# Side-chain changes in a nanobody against an Aquimarina LytR/AlgR regulator

The target is a LytR/AlgR family response regulator transcription factor from Aquimarina.

Target sequence: MTQNHIFLKESSSTSKILVHIGNEHIAVDINDIIKCEADGNYSLFTASNKSTYLVSKSLKYYEGLLSKKGFFRANRSTLININQIHSIYKKEAITLSNKERIVVSIRNKPKLIELIKSLS

Starting nanobody (VHH) sequence: EVQLVESGGGLVQPGRSLTLSCAASGFIDSEDFSGWYRQAPGKQRELVAAITYGGAVYADSVKGRFTISRDNAKNSIYLQMNSLRPEDTALYYCARILQSGRGSHYKVWGQGTQVTVSS

All structures, and all verdicts on whether a change strengthens, weakens or maintains binding, are computed rather than measured.

## 1. G54L

In the starting design, the first incumbent, G54 of the binder's CDR2 grazes target I26. Replacing it with leucine is predicted to be strongly deleterious. The mutant cannot be placed reliably on the target. The loop may lack room for a large side chain here, or may need a backbone shape that glycine adopts easily.

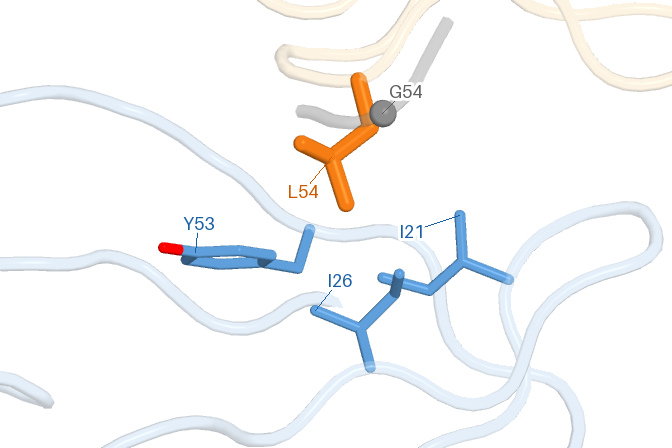
G54L beside target I21, I26 and Y53, with the old side chain in gray, the new one in orange and target residues in blue. These views use one predicted model apiece and draw its polar contacts as dashes; some don't hold up in repeat predictions, and the text doesn't count them.

## 2. K107L

K107, in the binder's CDR3, makes marginal contact with target D39. The prediction for leucine here is strongly deleterious, and no dependable binding pose emerges. Removing a positive charge near the aspartate is a plausible cause.

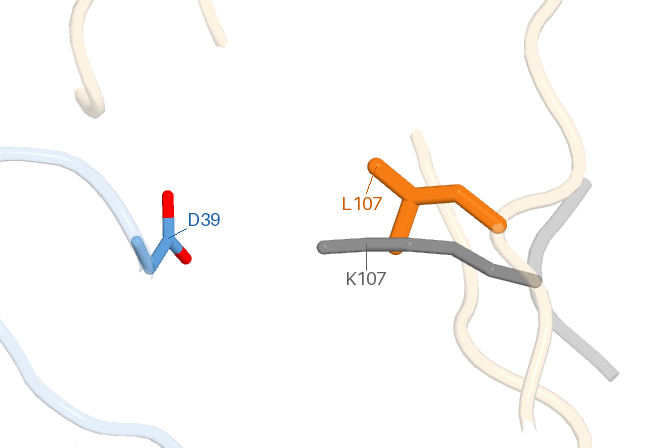
K107L near target D39, with the mutant superimposed on the incumbent's pose.

## 3. A59I

A59I enlarges a CDR2 alanine that lightly brushes target Y42. It is predicted to be deleterious. With no trustworthy pose to inspect, crowding by the branched side chain is only a possible explanation.

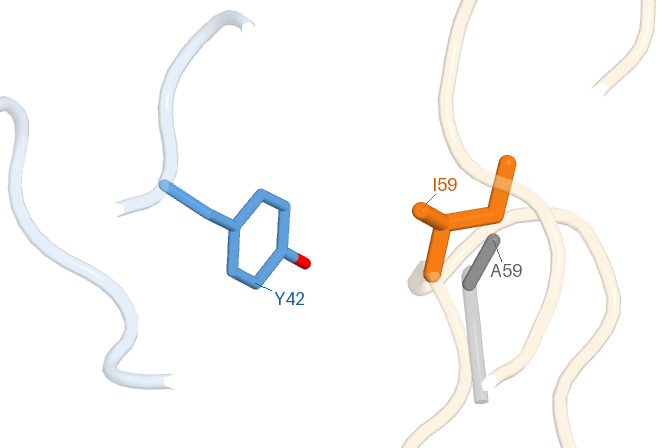
A59I shown with target Y42.

## 4. Y106K

Lysine replaces Y106, a CDR3 residue with no stable contact with the target. The change is predicted to be beneficial, and this mutant becomes the incumbent. K106 makes no stable contact either, but binder D32 now rests against target K50, while binder I97 loosens from target L44. The benefit is presumably indirect, perhaps through loop shape or overall charge.

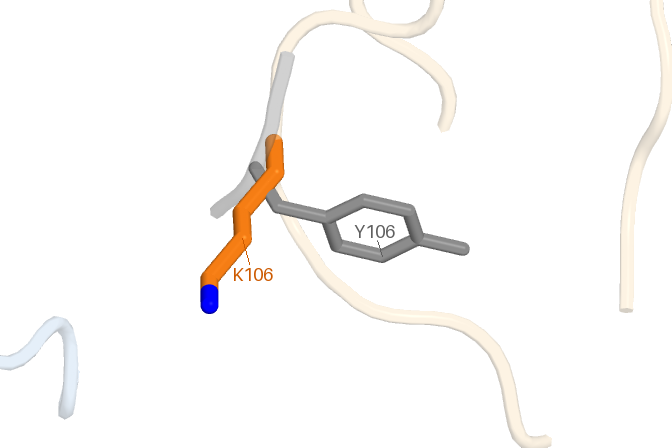
Y106K, with no target residue near enough to draw.

## 5. F33H+A50V+T52Y+Y53I

Binder F33 packs against target L44, and binder A50 just reaches target L54. Binder T52 hydrogen-bonds to target T52 and L54 and leans on the latter. Binder Y53 lies against target I26 and Y53 and pairs its backbone with that of target T52.

Changing all four is predicted to be strongly deleterious and leaves no reliable pose. Altered packing along the target's strands may be responsible, but no single change can be blamed.

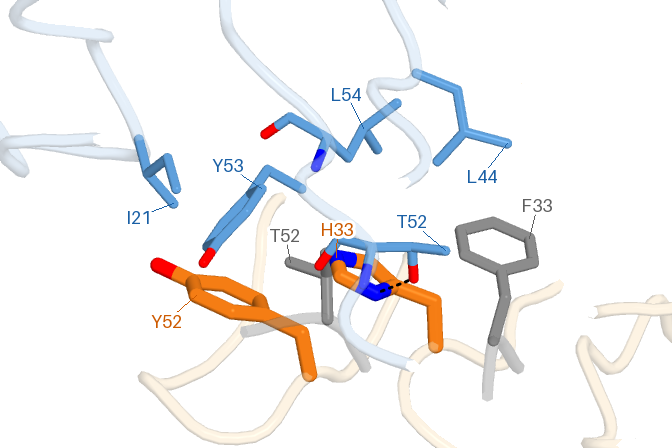
F33H and T52Y among target I21, L44, T52, Y53 and L54.

## 6. Y53M

Here binder Y53 alone changes, exchanging the ring that meets target I26 and Y53 for a flexible methionine. The predicted effect is deleterious. M53 retains the backbone bond to target T52 and touches target S51 and Y53, but no longer packs against target I26. Methionine probably covers this hydrophobic patch less well than tyrosine.

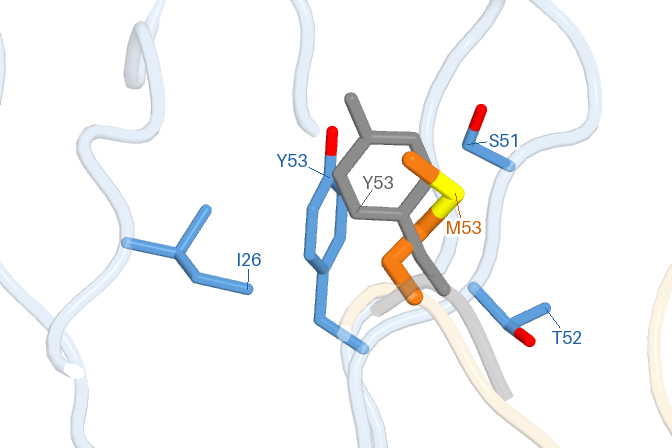
Y53M beside target I26, S51, T52 and Y53.

## 7. E31S+D32L+Y53S+K107R

In the incumbent's CDR1, E31 has no persistent partner, while D32 touches target K50 and bonds through its backbone to target T52. Binder Y53 covers target I26 and Y53, and binder K107 now forms a salt bridge with target D39. Together, the four changes are predicted to be neutral and are not kept.

L32 preserves the aspartate's contacts. S53 gives up the ring's packing but meets target S51 and adds a hydrogen bond to the backbone of target T52. R107 only skims target D39 and L44. Elsewhere, binder T52 and Q99 gain packing, although the former loses its bond to target L54. Gains and losses may cancel.

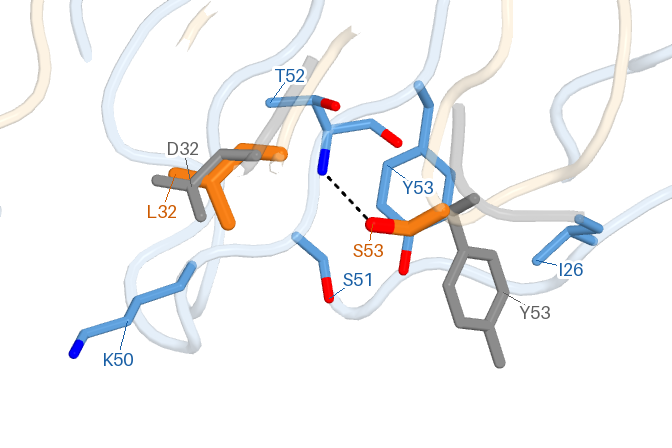
Y53S and D32L with target I26, K50, S51, T52 and Y53.

## 8. D32N+F33R+T52A+Y53H

This mutant alters binder D32, T52 and Y53, all hydrogen-bonded to target T52, along with binder F33, which sits on target L44. It is predicted to be strongly deleterious. No credible complex results. Placing a charge beside a leucine and removing the threonine hydroxyl could both be costly, though their effects are not separated.

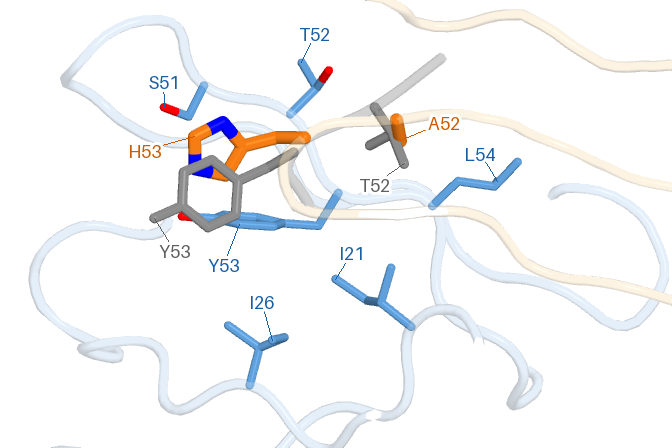
Y53H and T52A near target I21, I26, S51, T52, Y53 and L54.

## 9. H105R

Arginine replaces H105 of CDR3, which rests against target K50. The change is predicted to be neutral, so histidine stays. R105 forms a salt bridge with target E100 in place of the old contact. Surface ion pairs compete with water, which may explain why this exchange brings no net gain.

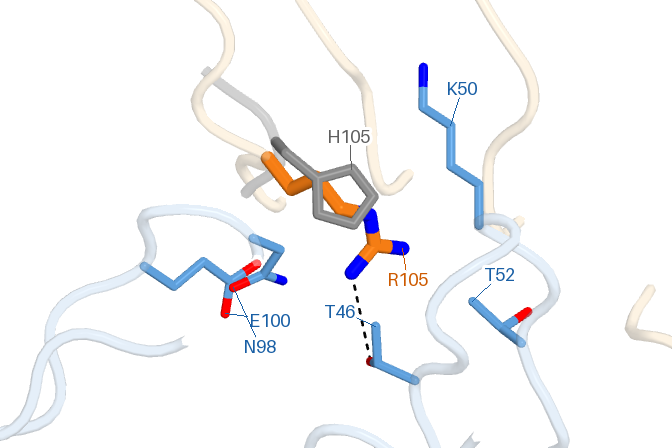
H105R among target T46, K50, T52, N98 and E100.

## 10. Y53S

Y53S now appears alone, removing the binder ring that contacts target I26 and Y53. In isolation it is predicted to be deleterious. S53 touches target S51 and T52, and both it and binder G54 gain bonds to the backbone of target T52. However, binder T52 loses its bonds to the backbone of target T52 and L54. The new contacts apparently fail to repay these losses and the missing ring, suggesting that the other changes in mutant 7 compensate.

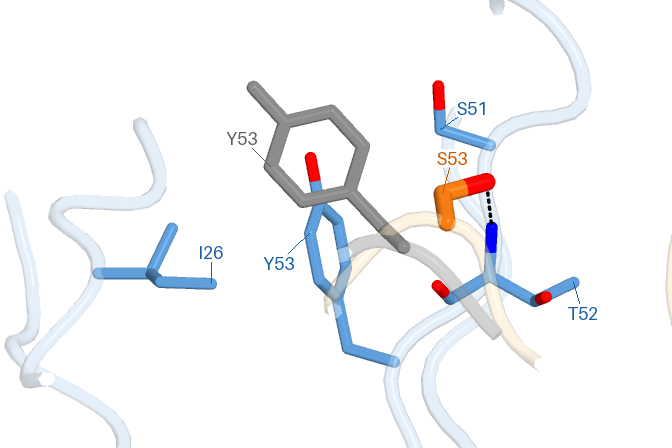
Y53S beside target I26, S51, T52 and Y53.

## 11. D32H+T52L+V57I+Y58W

Binder D32 and T52 both bond to target T52, binder V57 packs against target Y42 and L54, and binder Y58 grazes target Y42. Replacing them together is predicted to be strongly deleterious, with no well-defined pose. Leucine cannot reproduce threonine's side-chain hydrogen bonds, and the added bulk may not fit, but the cause remains unresolved.

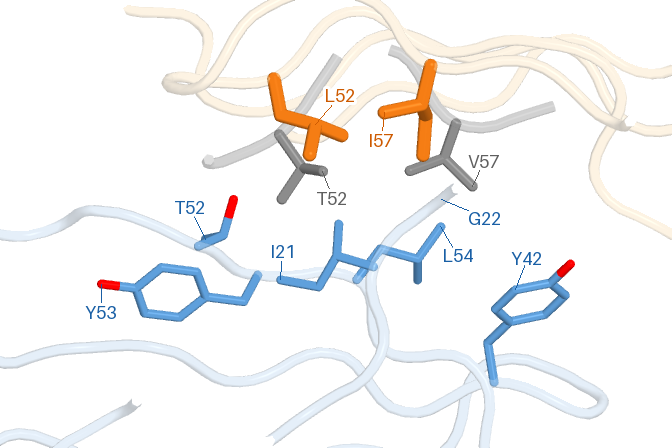
T52L and V57I with target I21, G22, Y42, T52, Y53 and L54.

## 12. T52W+Y53W+G54W+Q99D

Three tryptophans replace the CDR2 stretch that meets target I26, T52, Y53 and L54, and aspartate replaces binder Q99, which hydrogen-bonds to target K50. The predicted result is strongly deleterious. The mutant finds no reliable placement, plausibly because three consecutive large rings prevent the loop from pairing with the target's backbone. The contribution of Q99D is unknown.

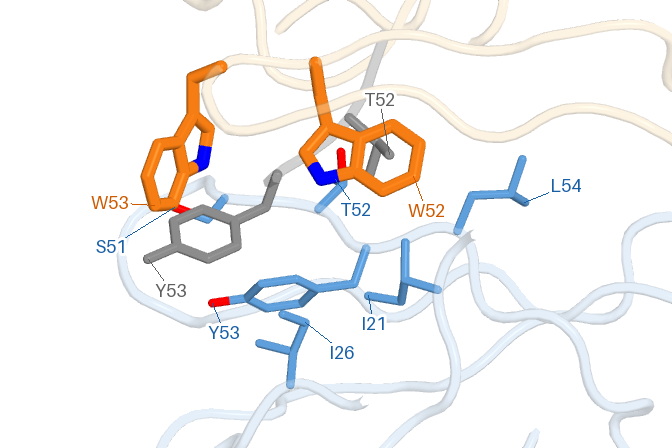
T52W and Y53W near target I21, I26, S51, T52, Y53 and L54.

## 13. D32E

D32E lengthens the CDR1 aspartate that touches target K50 and bonds through its backbone to target T52. This is predicted to be neutral and is not retained. E32 keeps both contacts, although binder Q99 loses its hydrogen bond to target K50. Since leucine also keeps them in mutant 7, they seem to depend little on the side chain.

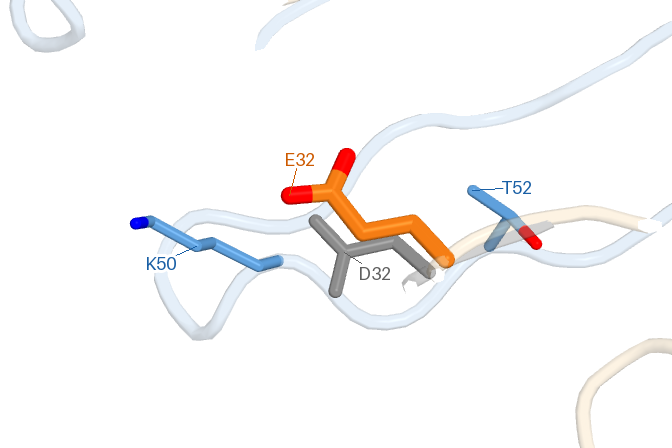
D32E with target K50 and T52.

## 14. F33I+Y53T+G54A+I97P

Binder F33 packs against target L44, and binder Y53 against target I26 and Y53. More lightly, binder G54 touches target I26, and binder I97 touches target L44 and T52. The combined changes are predicted to be strongly deleterious. No pose can be trusted, so the loss of two aromatic rings and new backbone constraints in two loops remain candidate explanations.

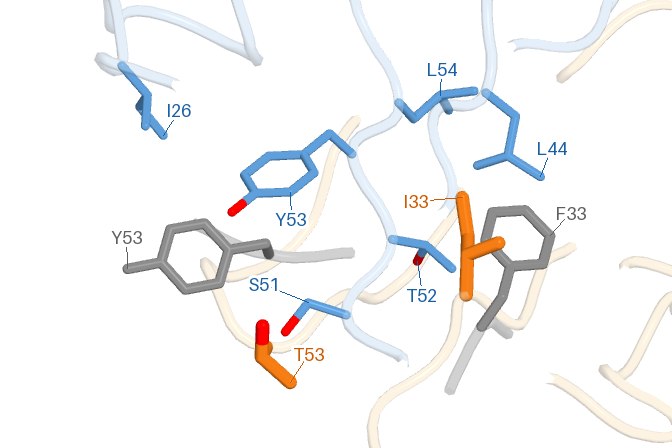
Y53T and F33I, superimposed on the incumbent's pose, with target I26, L44, S51, T52, Y53 and L54.

## 15. L98D

L98, in CDR3, has no lasting contact with the target. Aspartate here is predicted to be beneficial and joins Y106K in the incumbent. D98 also lacks a steady partner, but contacts around it shift. Binder Q99 now packs against target K50 and redirects its hydrogen bond to that residue's backbone, and the backbone of binder H105 bonds to target K35. Binder D32 loses its contacts with target K50 and T52. The change may help by resettling CDR3.

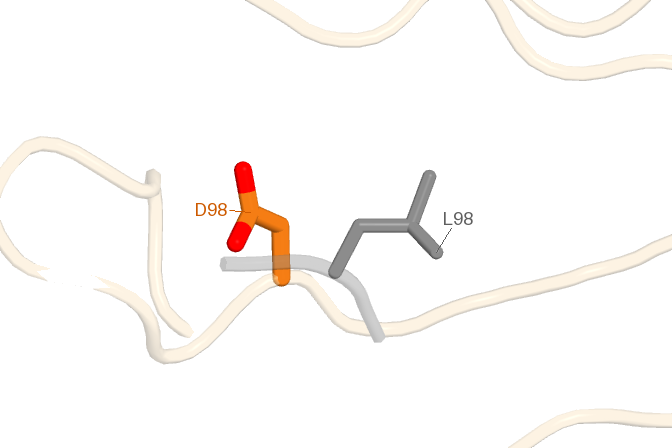
L98D, with no target residue within drawing distance.

## 16. S30Y

S30Y puts a tyrosine at a CDR1 position that does not consistently reach the target. It is predicted to be beneficial and is carried forward. Y30 makes no steady contact itself, and the only gain is packing between binder Y53 and target S51. The contacts do little to explain this result.

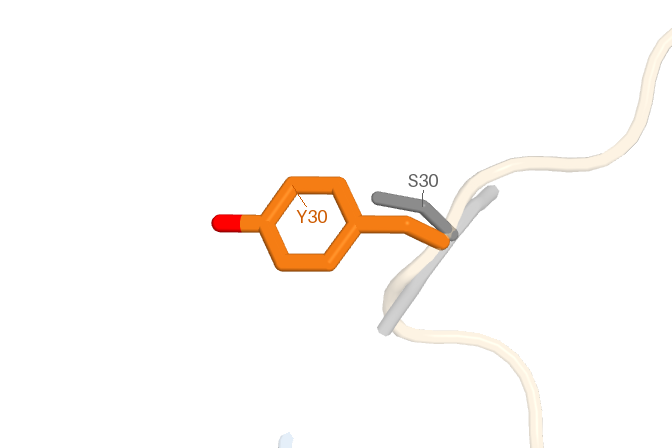
S30Y, with no target residue close enough to show.

## 17. I97M

Methionine replaces binder I97, which only brushes target L44. The prediction is deleterious. M97 remains at the fringe of target L44 and T52. Binder H105 shifts its packing from target E100 to target T46, and binder F33 gains a backbone bond to target T52. The branched isoleucine may support CDR3 better than a flexible chain does.

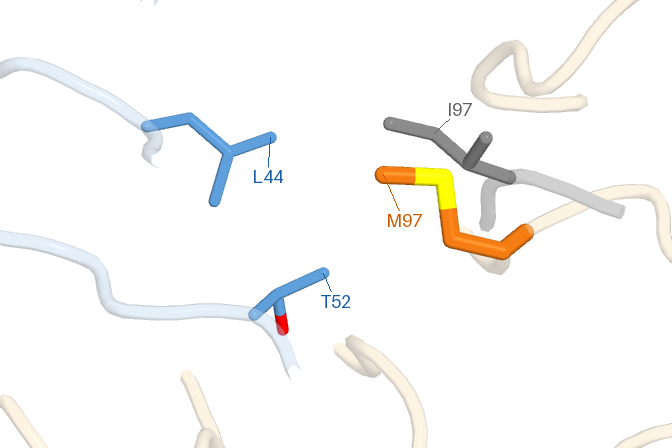
I97M beside target L44 and T52.

## 18. E31S

Binder E31, which now lightly touches target N49 and K50, is shortened to serine. The change is predicted to be neutral, and the incumbent stands. Target K50 gains packing from S31, a salt bridge from binder D29 and a backbone pairing with binder D32, but its backbone loses a bond from binder Q99. Binder T52 also gains packing against target T52. Additional contacts evidently need not improve predicted binding.

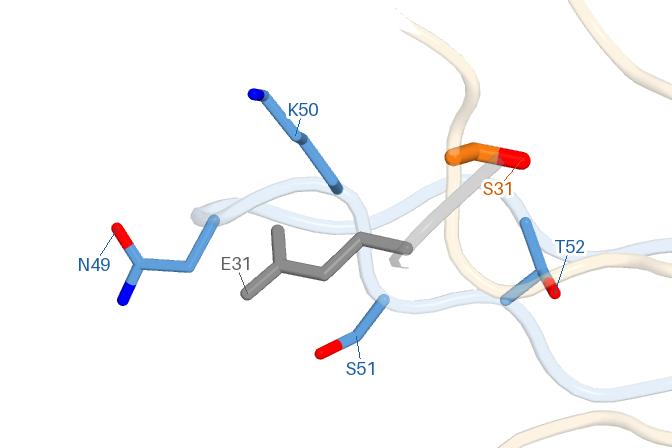
E31S near target N49, K50, S51 and T52.

## 19. I28T+E31S+Y53S+Q99I

Binder I28 has no regular partner, and binder E31 grazes target N49 and K50. Binder Y53 lies against target I26, S51 and Y53, while binder Q99 both packs against and hydrogen-bonds to target K50. The four changes together are predicted to be beneficial, and the mutant becomes the incumbent.

T28 has no steady contact, S31 skims target K50 and T52, and I99 keeps only the packing against target K50. S53 retains the backbone pairing, adds hydrogen bonds to target S51 and the backbone of target T52, and touches target Y53. Binder D29, D32 and T52 gain the same contacts as with E31S alone, while binder T52 loses its packing against target L54 and binder H105 its bond to target K35. Neither serine helps when tried singly, so the benefit may come from I28T, Q99I or the combination in this background.

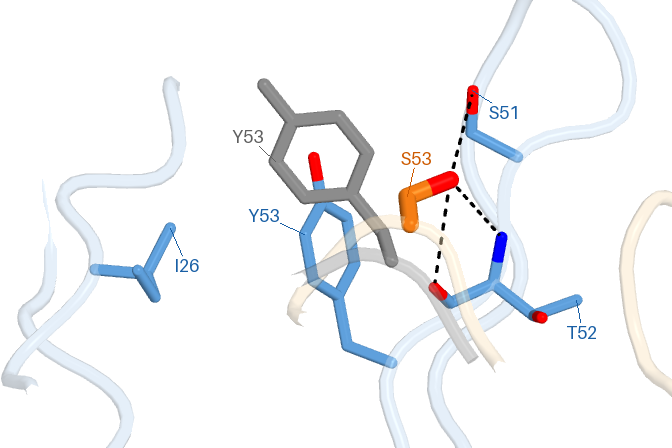
Y53S in this combination, with target I26, S51, T52 and Y53.

## The resulting design and what the target favors

Mutant 19 is the best design overall. It carries I28T+S30Y+E31S+Y53S+L98D+Q99I+Y106K, has a confidently modelled interface and is predicted to bind far better than the start.

Final sequence: EVQLVESGGGLVQPGRSLTLSCAASGFTDYSDFSGWYRQAPGKQRELVAAITSGGAVYADSVKGRFTISRDNAKNSIYLQMNSLRPEDTALYYCARIDISGRGSHKKVWGQGTQVTVSS

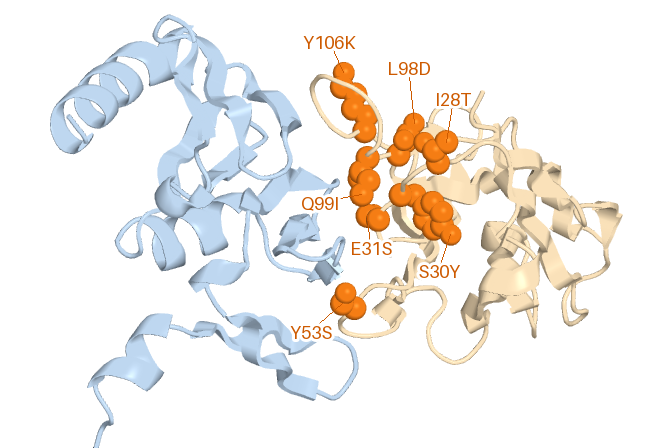
The final complex, with the target in pale blue, the binder in pale orange and side chains that differ from the start as orange spheres.

The predictions favor a binder that hydrogen-bonds along target K50, S51 and T52, here through binder D32 and S53. Hydrophobic packing flanks these bonds, with binder F33 on target L44, and binder L47 and V57 on target Y42 and L54. Polar partners complete the site: binder Y37 and K107 engage target D39, binder D29 pairs with target K50, and binder H105 meets target E100.

On the binder, the predictions support keeping glycine at 54, alanine at 59, isoleucine at 97 and a positive charge at 107. They also point to keeping an aromatic F33 and a small, polar T52, although these change only in combinations. Position 53 depends on context: tyrosine outperforms methionine and serine in single changes, yet serine serves well alongside other changes. Positions 31, 32 and 105 tolerate some variation, and Y30, D98 and K106 are favored without steady contacts of their own. The predictions chiefly disfavor added bulk in CDR2, a hydrophobic replacement for the lysine facing target D39, and combined changes that remove binder F33 or T52.